# Nanobody substitutions at the surface of a stress-response A/B barrel protein

The target is a stress-response A/B barrel domain-containing protein from Sordariomycetes fungi, and the sequence used may represent a single domain. The site spans a helical surface, a neighboring β-strand and nearby loop residues.

Target sequence: MPIFHAVLFKLKSGVSEAQLAELRAAGEGMLGAIPGLQSFHMGPPVPSTAHRAQGFNMAIMTIIDTEENLLAYAGHPAHLKVHNLRLPLCDETVVYDLEI

The binder is a nanobody (VHH) of 121 residues, with the starting sequence: ELQLVESGGGLVQAGGSLTVSCAASGSSITNADMGWSRQAPGKERELVALILISGRAIYADTVKGRFTISRDNAKNTLYLQMNSLKPEDTAMYYCAAEDLQPGTLTTKNYWGQGTQVTVSG

Backbone model:
């Protein structure tokens, strides 16, 4: 069963477009590099409903084919690069994984 | 509020060993994923090691086999044992926590101020 891996975060004030572009590029670089990773999406909440996002202002969302590959994804070097770029940019994170 | 203070940095000869520590206060690290990152002058900060709440340790390829991350929840302290040190390991080393807030799905991120490790050849 594929897993929808949703990561919502609150970006610190002053995060630049260049920093976000670097993060996005690293995230897109995971596709084709990490076994079982089927999709990668990064973006802010849709403006019309952003008031419901509880202050979370950026998200990374991926689809991974199995729970086994989700666990392997966490330790993969391409994902560690993404984690390394994301962690200093944000104050809070929520992770929600669901089967689809 | 979790507060993190690193210590144990210093000057070490290449091939030597050093342990850096991260003392936490304000709350317990029991519910936190903990990690070490480093930043050399003019370079980007990079994750060195991560230890999850479960106890699973994850290492950057550049330090795998040489560095060991560990935690002592009773002492509220995170450690990084660094062996076979190389000049390229020279950096400011930062302790980090992704602390799961009780009764929620939310983590809050905390950073220490860093401790300098300098490896001379």
């Amino acid at each position: 069963m594929p897993i929808f891996h949703a990561v919502l975060f609150k970006l610190k004030s002053g995060v630049s477009e260049a920093q976000l572009a670097e993060l996005r590029a690293a995230g897109e670089g995971m596709l084709g590099a990490i076994p079982g990773l089927q999709s990668f999406h990064m973006g802010p909440p849709v403006p019309s409903t952003a008031h419901r996002a509880q202050g979370f202002n950026m998200a990374i969302m991926t689809i991974i084919d199995t729970e086994e590959n989700l666990l392997a994804y966490a330790g993969h070097p391409a994902h560690l690069k993404v984690h390394n770029l994301r962690l200093p940019l944000c104050d809070e994170t929520v992770v929600y994984d669901l089967e689809i | 509020e979790l507060q993190l203070v690193e210590s144990g940095g210093g000057l070490v000869q290449a091939g030597g060993s050093l342990t850096v520590s991260c003392a936490a206060s304000g709350s317990s690290i029991t519910n936190a994923d903990m990690g070490w990152s480093r930043q050399a002058p003019g370079k980007e900060r990079e994750l060195v090691a991560l230890i999850l709440i479960s106890g699973r340790a994850i290492y950057a390829d550049t330090v795998k086999g040489r560095f060991t991350i560990s935690r002592d929840n009773a002492k509220n302290t995170l450690y990084l044992q660094m062996n076979s040190l190389k000049p390229e390991d020279t950096a400011m080393y930062y302790c980090a926590a992704e602390d799961l807030q009780p009764g929620t799905l939310t983590t809050k991120n905390y950073w220490g101020q860093g401790t300098q490790v300098t490896v001379s050849g």

Numbering runs sequentially along each chain and follows no antibody scheme. All structures here are computed, so every effect on binding is a prediction rather than a measurement. Each variant is built on the best design so far and compared with it, and substitutions always refer to the binder.

## The CDR3 loop

T106H replaces a small hydroxyl-bearing side chain in CDR3 with an imidazole ring. The starting design cannot be placed reliably on the target, so Thr106 has no assignable contacts. The complex bearing T106H is predicted to be looser than the starting one. The variant also lacks a dependable binding mode, leaving the decline unexplained, and Thr106 stays.

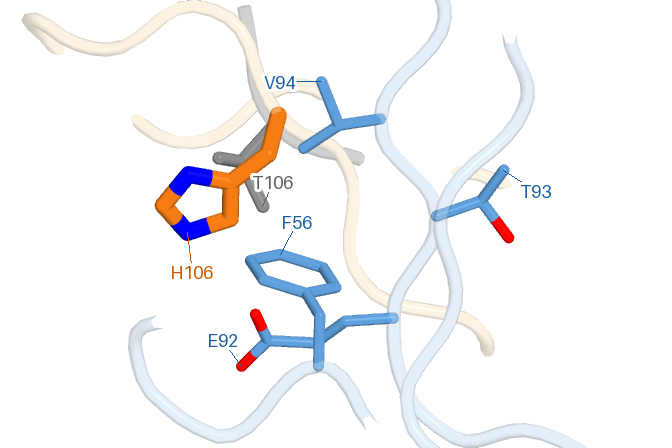
T106H is shown with target Phe56, Glu92, Thr93 and Val94, with the old side chain in gray, the new one in orange and target residues in blue. Here and below, any dashes link polar atoms that lie close in one sampled model; the text goes by what most predictions agree on, which may be fewer bonds.

N109W puts a large aromatic group in place of CDR3 Asn109, whose partners are likewise undefined. This variant is predicted to bind less avidly than the starting design. Its position on the target is uncertain, so excess bulk is only a possible cause. The substitution is dropped.

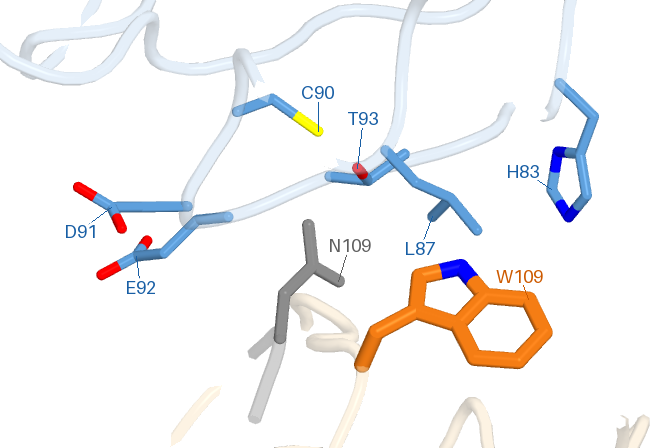
N109W is shown with target His83, Leu87 and Cys90 through Thr93.

T106Y/K108N introduces a phenol ring and removes a positive charge, again at CDR3 residues without assigned contacts. The predicted effect on affinity is detrimental. No trustworthy interface emerges, and the effects of the two substitutions cannot be separated. The starting sequence remains the best design so far.

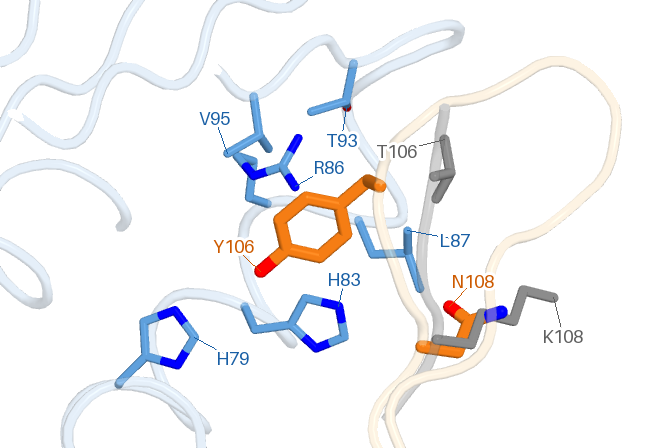
T106Y/K108N is shown with target His79, His83, Arg86, Leu87, Thr93 and Val95, with the earlier binder superimposed on the variant's pose.

T106M/T107S exchanges adjacent CDR3 threonines, neither with known partners, for a flexible hydrophobic residue and a smaller polar one. With this pair, the complex is predicted to strengthen. The binder now takes a defined position: Met106 rests against target Phe56, Glu92 and Val94, while Ser107 forms a main-chain hydrogen bond with the backbone of target Thr93. Covering this largely nonpolar patch may help align CDR3 with the target strand, although neither substitution can be credited alone. Both are carried forward.

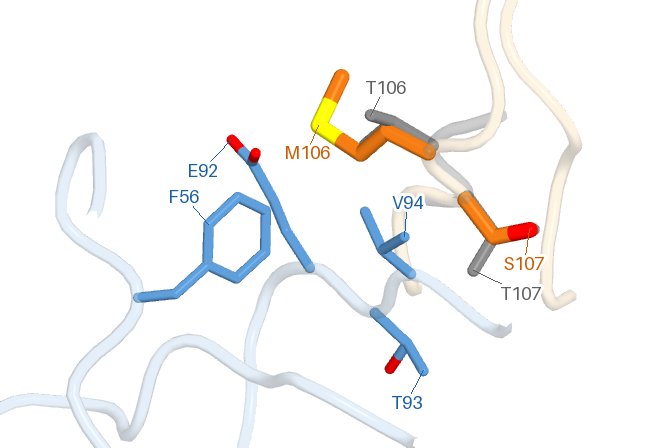
T106M/T107S is shown with target Phe56, Glu92, Thr93 and Val94.

E98F places an aromatic ring near the beginning of CDR3. The original Glu98 forms a salt bridge with target Arg86, hydrogen-bonds to His83 and lies against Leu87. In silico, affinity declines sharply relative to the best design so far, and the binder loses its defined placement. Phenylalanine can neither pair with arginine's charge nor replace the hydrogen bond, which probably accounts for the loss. Glu98 is retained.

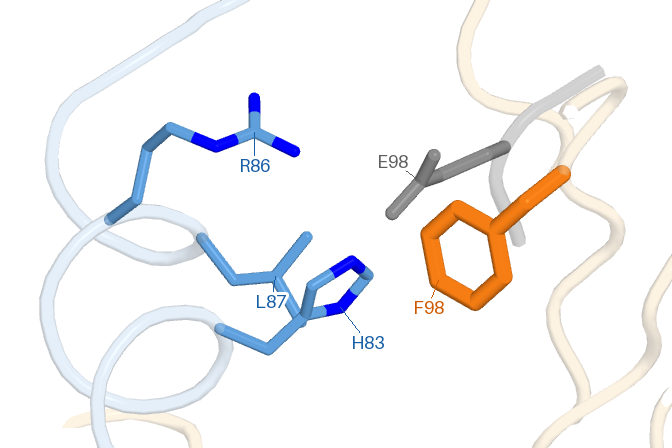
E98F is shown with target His83, Arg86 and Leu87.

N109D converts an amide to a similarly sized carboxylate. Binder Asn109 touches target Leu87 and Asp91, hydrogen-bonds to the Cys90 backbone, and pairs its own backbone with that of Asp91. Modeling suggests that the binder loses much of its affinity, and no reliable complex results. Aspartate cannot donate a side-chain hydrogen bond and would bring negative charge close to target Asp91, either of which could be costly. The variant is set aside.

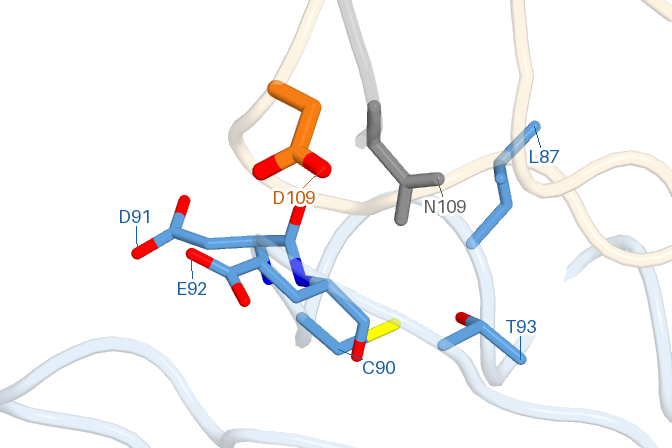
N109D is overlaid on the earlier design's pose beside target Leu87 and Cys90 through Thr93.

M106G removes the side chain that covers target Phe56, Glu92 and Val94. The resulting complex is expected to be far looser than that of the best design so far, and its geometry is uncertain. Glycine would leave the patch uncovered and make the loop more flexible, so the result suggests that side-chain packing here helps anchor CDR3. Met106 is kept.

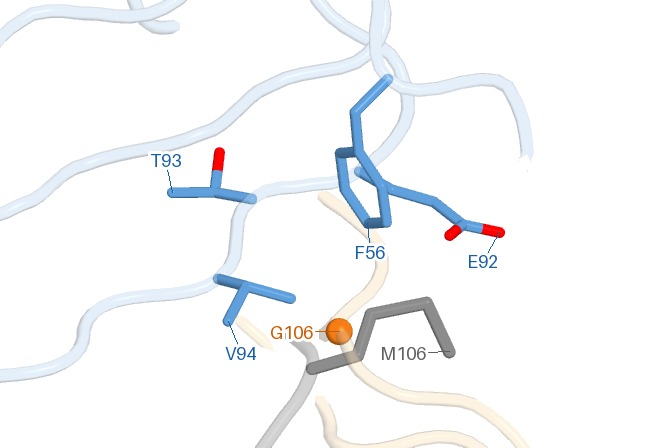
M106G is shown with target Phe56, Glu92, Thr93 and Val94.

## CDR2 and CDR3 along the helical surface

I58H/E98T alters two loops. In CDR2, Ile58 contacts target Ala74, Gly75 and Leu80, while in CDR3, Glu98 engages target His83, Arg86 and Leu87. The variant is predicted to bind much less avidly than the best design so far. Neither new residue has dependable contacts. Threonine cannot preserve the salt bridge and histidine is more polar than isoleucine, but the share of each in the loss is unknown. Neither is adopted.

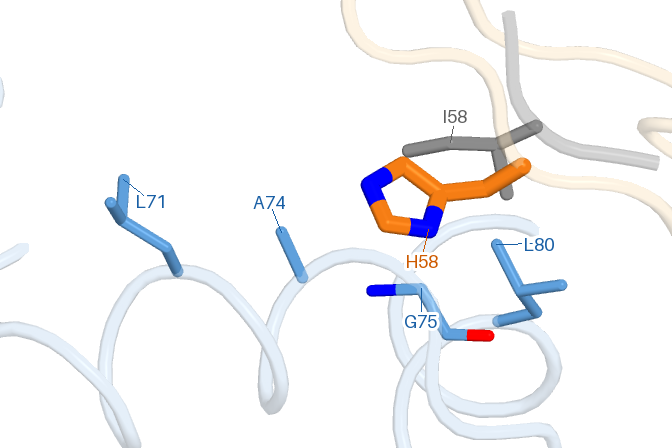
The I58H substitution is shown with target Leu71, Ala74, Gly75 and Leu80.

N109L replaces the amide that lies beside target Leu87 and Asp91, and bonds to the Cys90 backbone, with a hydrocarbon side chain. The expected effect on affinity is strongly detrimental. The model no longer settles on a binding mode. One possibility is that leucine, which branches at its γ-carbon, gives up the hydrogen bond without fitting well enough to compensate. The best design so far is unchanged.

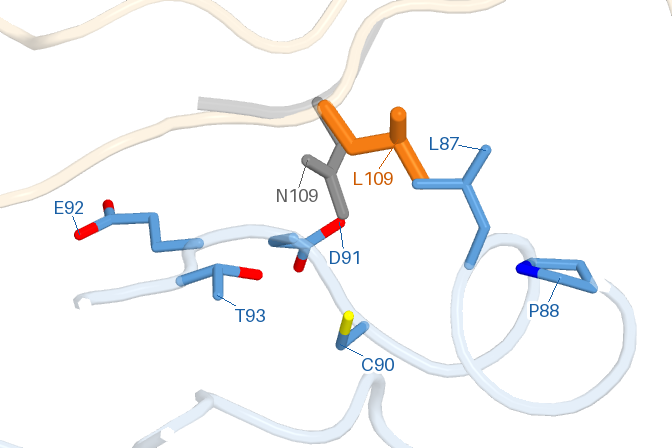
N109L is overlaid on the earlier design's pose beside target Leu87, Pro88 and Cys90 through Thr93.

## CDR3 against the target strand

M106I exchanges the methionine lying on target Phe56, Glu92 and Val94 for a shorter, β-branched hydrophobic residue. Owing to this substitution, the modeled complex strengthens. Ile106 touches the same target residues, so the contacts alone do not explain the gain. Isoleucine has fewer rotatable bonds and may cover the patch while giving up less freedom of motion. It is carried forward alongside Ser107.

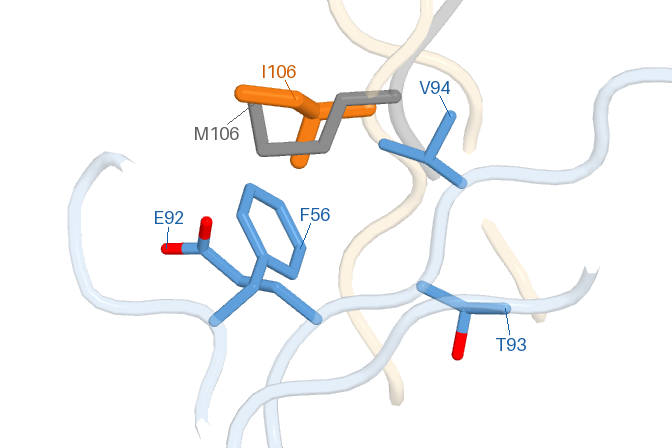
M106I is shown with target Phe56, Glu92, Thr93 and Val94.

K108L removes the positive charge from a CDR3 residue that leans against target Glu92. Computed affinity falls far below that of the best design so far, and the variant cannot be positioned with confidence. Although no salt bridge is assigned to Lys108, its charge may complement the acidic target pair Asp91 and Glu92 in a way that leucine cannot. Lys108 stays.

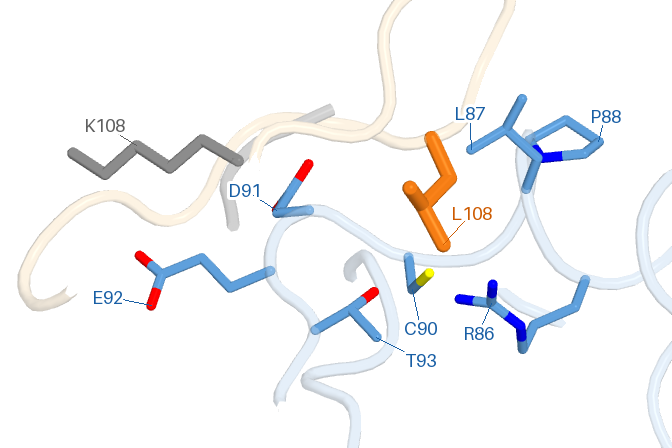
K108L is overlaid on the earlier design's pose beside target Arg86 through Pro88 and Cys90 through Thr93.

S107A deletes the hydroxyl of a residue that bonds to target Thr93 backbone to backbone. Modeling suggests that the binder retains about the same affinity. Ala107 keeps that hydrogen bond, as is reasonable for an interaction that needs no side chain. Elsewhere, binder Ile58 loses contact with target Ala74 at no evident cost. With no clear advantage for alanine, Ser107 remains.

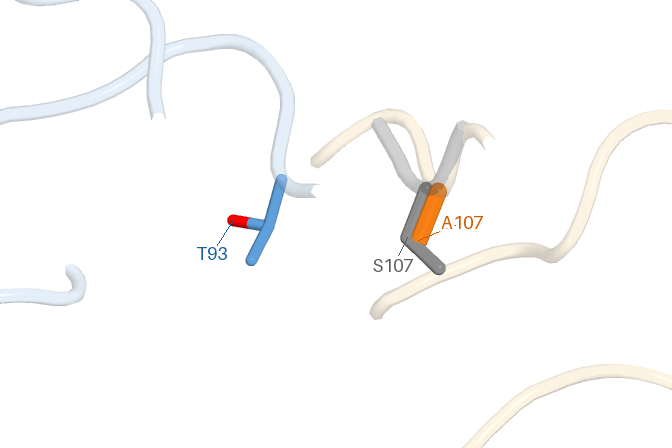
S107A is shown with target Thr93.

## The helices and their junction with the strand

L50V shortens a CDR2 side chain that rests on target His83. The complex bearing L50V is predicted to be looser than that of the best design so far. Val50 makes no persistent contact with the target, which suggests that leucine's extra reach is needed to meet the histidine ring. Leu50 is retained.

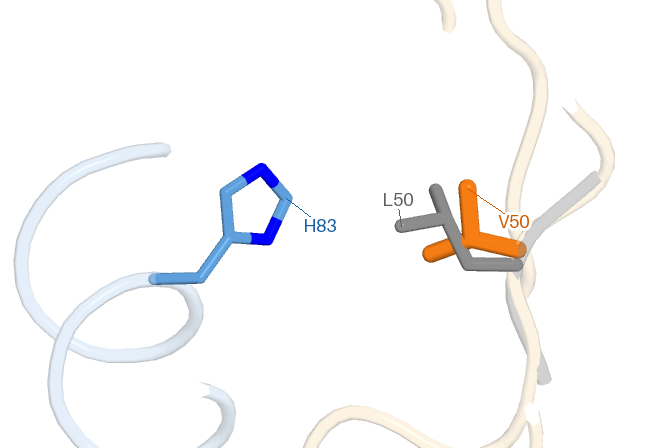
L50V is shown with target His83.

N109V introduces a compact, β-branched hydrophobic residue into CDR3. In the best design so far, Asn109 hydrogen-bonds to the backbones of target Leu87 and Cys90, touches Leu87 and Asp91, and pairs with the Asp91 main chain. The variant is expected to bind far more avidly. Val109 preserves the main-chain pairing and nestles against target Leu87, Cys90 and Asp91. Elsewhere, binder Leu47 gains contact with target His83, and binder Glu98 switches its hydrogen bond from target His83 to Thr93.

Hydrophobicity alone seems insufficient, given the result for leucine, although that variant still carries Met106. Branching at the β-carbon favors an extended backbone and keeps nonpolar bulk near the main chain, which may suit this junction. Val109 is carried forward.

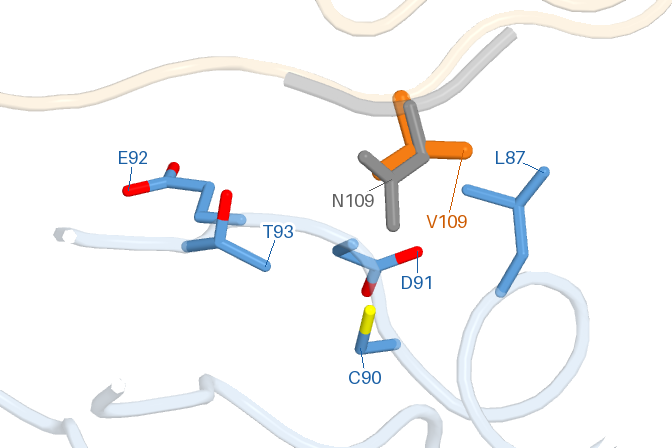
N109V is shown with target Leu87 and Cys90 through Thr93.

I58N puts a polar amide in place of the CDR2 isoleucine that now lies against target Gly75 and Leu80. In silico, affinity drops steeply relative to the best design so far. Asn58 still touches both residues and adds a hydrogen bond to the Gly75 backbone, while binder Glu98 regains its bond to target His83. However, binder Leu47 and Ile106 lose their respective contacts with target His83 and Phe56. The added hydrogen bonds apparently do not repay the poorer nonpolar packing and the cost of stripping water from an amide. Ile58 is kept.

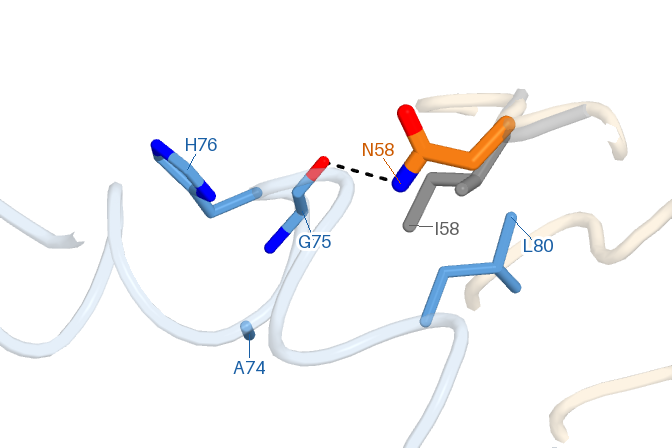
I58N is shown with target Ala74, Gly75, His76 and Leu80, with the earlier binder superimposed on the variant's pose.

V109I adds one carbon to the valine that contacts target Leu87, Cys90 and Asp91 and pairs with the Asp91 backbone. Modeling suggests that affinity is essentially unchanged. Ile109 reproduces all of these interactions, supporting the inference that β-branching matters more here than a small difference in size. Val109 stays.

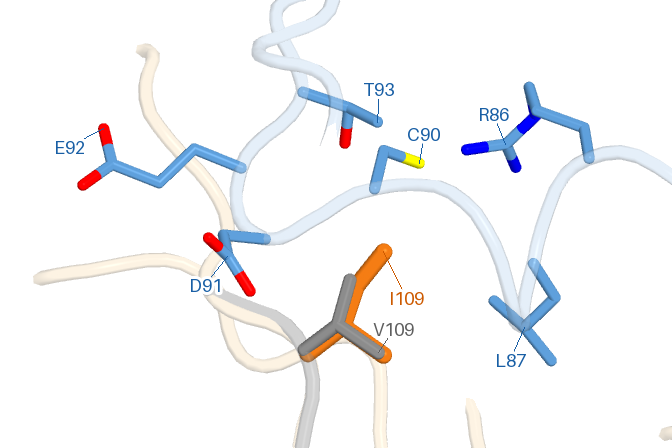
V109I is shown with target Arg86, Leu87 and Cys90 through Thr93.

## The whole interface

The best design overall carries T106I/T107S/N109V. It is predicted to bind far better than the starting design, and its interface is modeled with confidence.

Final sequence: ELQLVESGGGLVQAGGSLTVSCAASGSSITNADMGWSRQAPGKERELVALILISGRAIYADTVKGRFTISRDNAKNTLYLQMNSLKPEDTAMYYCAAEDLQPGTLISKVYWGQGTQVTVSG

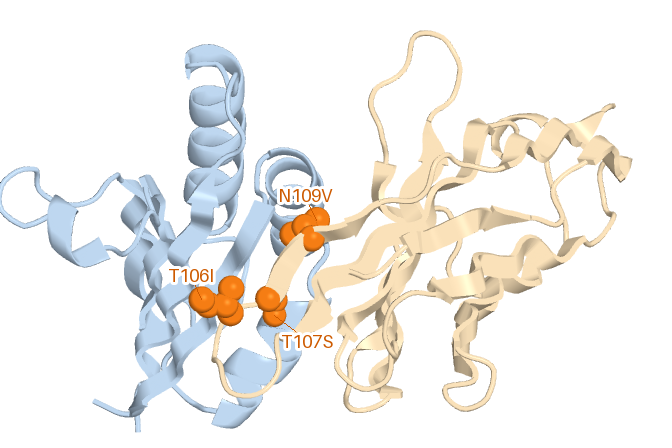
The final complex is shown with the target in pale blue, the binder in pale orange and the side chains that differ from the start as orange spheres.

The predictions favor a CDR3 that runs along the target strand, with binder positions 107 and 109 bonded through their backbones to target Thr93 and Asp91. Position 106 prefers an aliphatic side chain over target Phe56, Glu92 and Val94, with isoleucine ahead of methionine. Position 109 prefers valine or isoleucine, while serine and alanine serve about equally at 107. Charge also appears to matter, with binder Glu98 paired to target Arg86 and binder Lys108 beside target Glu92.

On the helical surface, the models favor nonpolar side chains with enough reach: binder Leu50 against target His83, and binder Ile58 against target Gly75 and Leu80. Other modeled contacts are untested by substitution. Binder framework residues Arg45 and Leu47 bond through their backbones to target Asn84, and Leu47 also touches His83 and Asn84. Binder Trp111 rests on target Leu87 and Pro88, and binder Arg56 in CDR2 bonds to the backbone of target Leu71.

The predictions argue against glycine or histidine at binder position 106, against aspartate, leucine or tryptophan at 109, and against trading the charges at 98 and 108 for hydrophobic groups. They also disfavor shortening Leu50 or making Ile58 polar, even when the replacement offers a new hydrogen bond.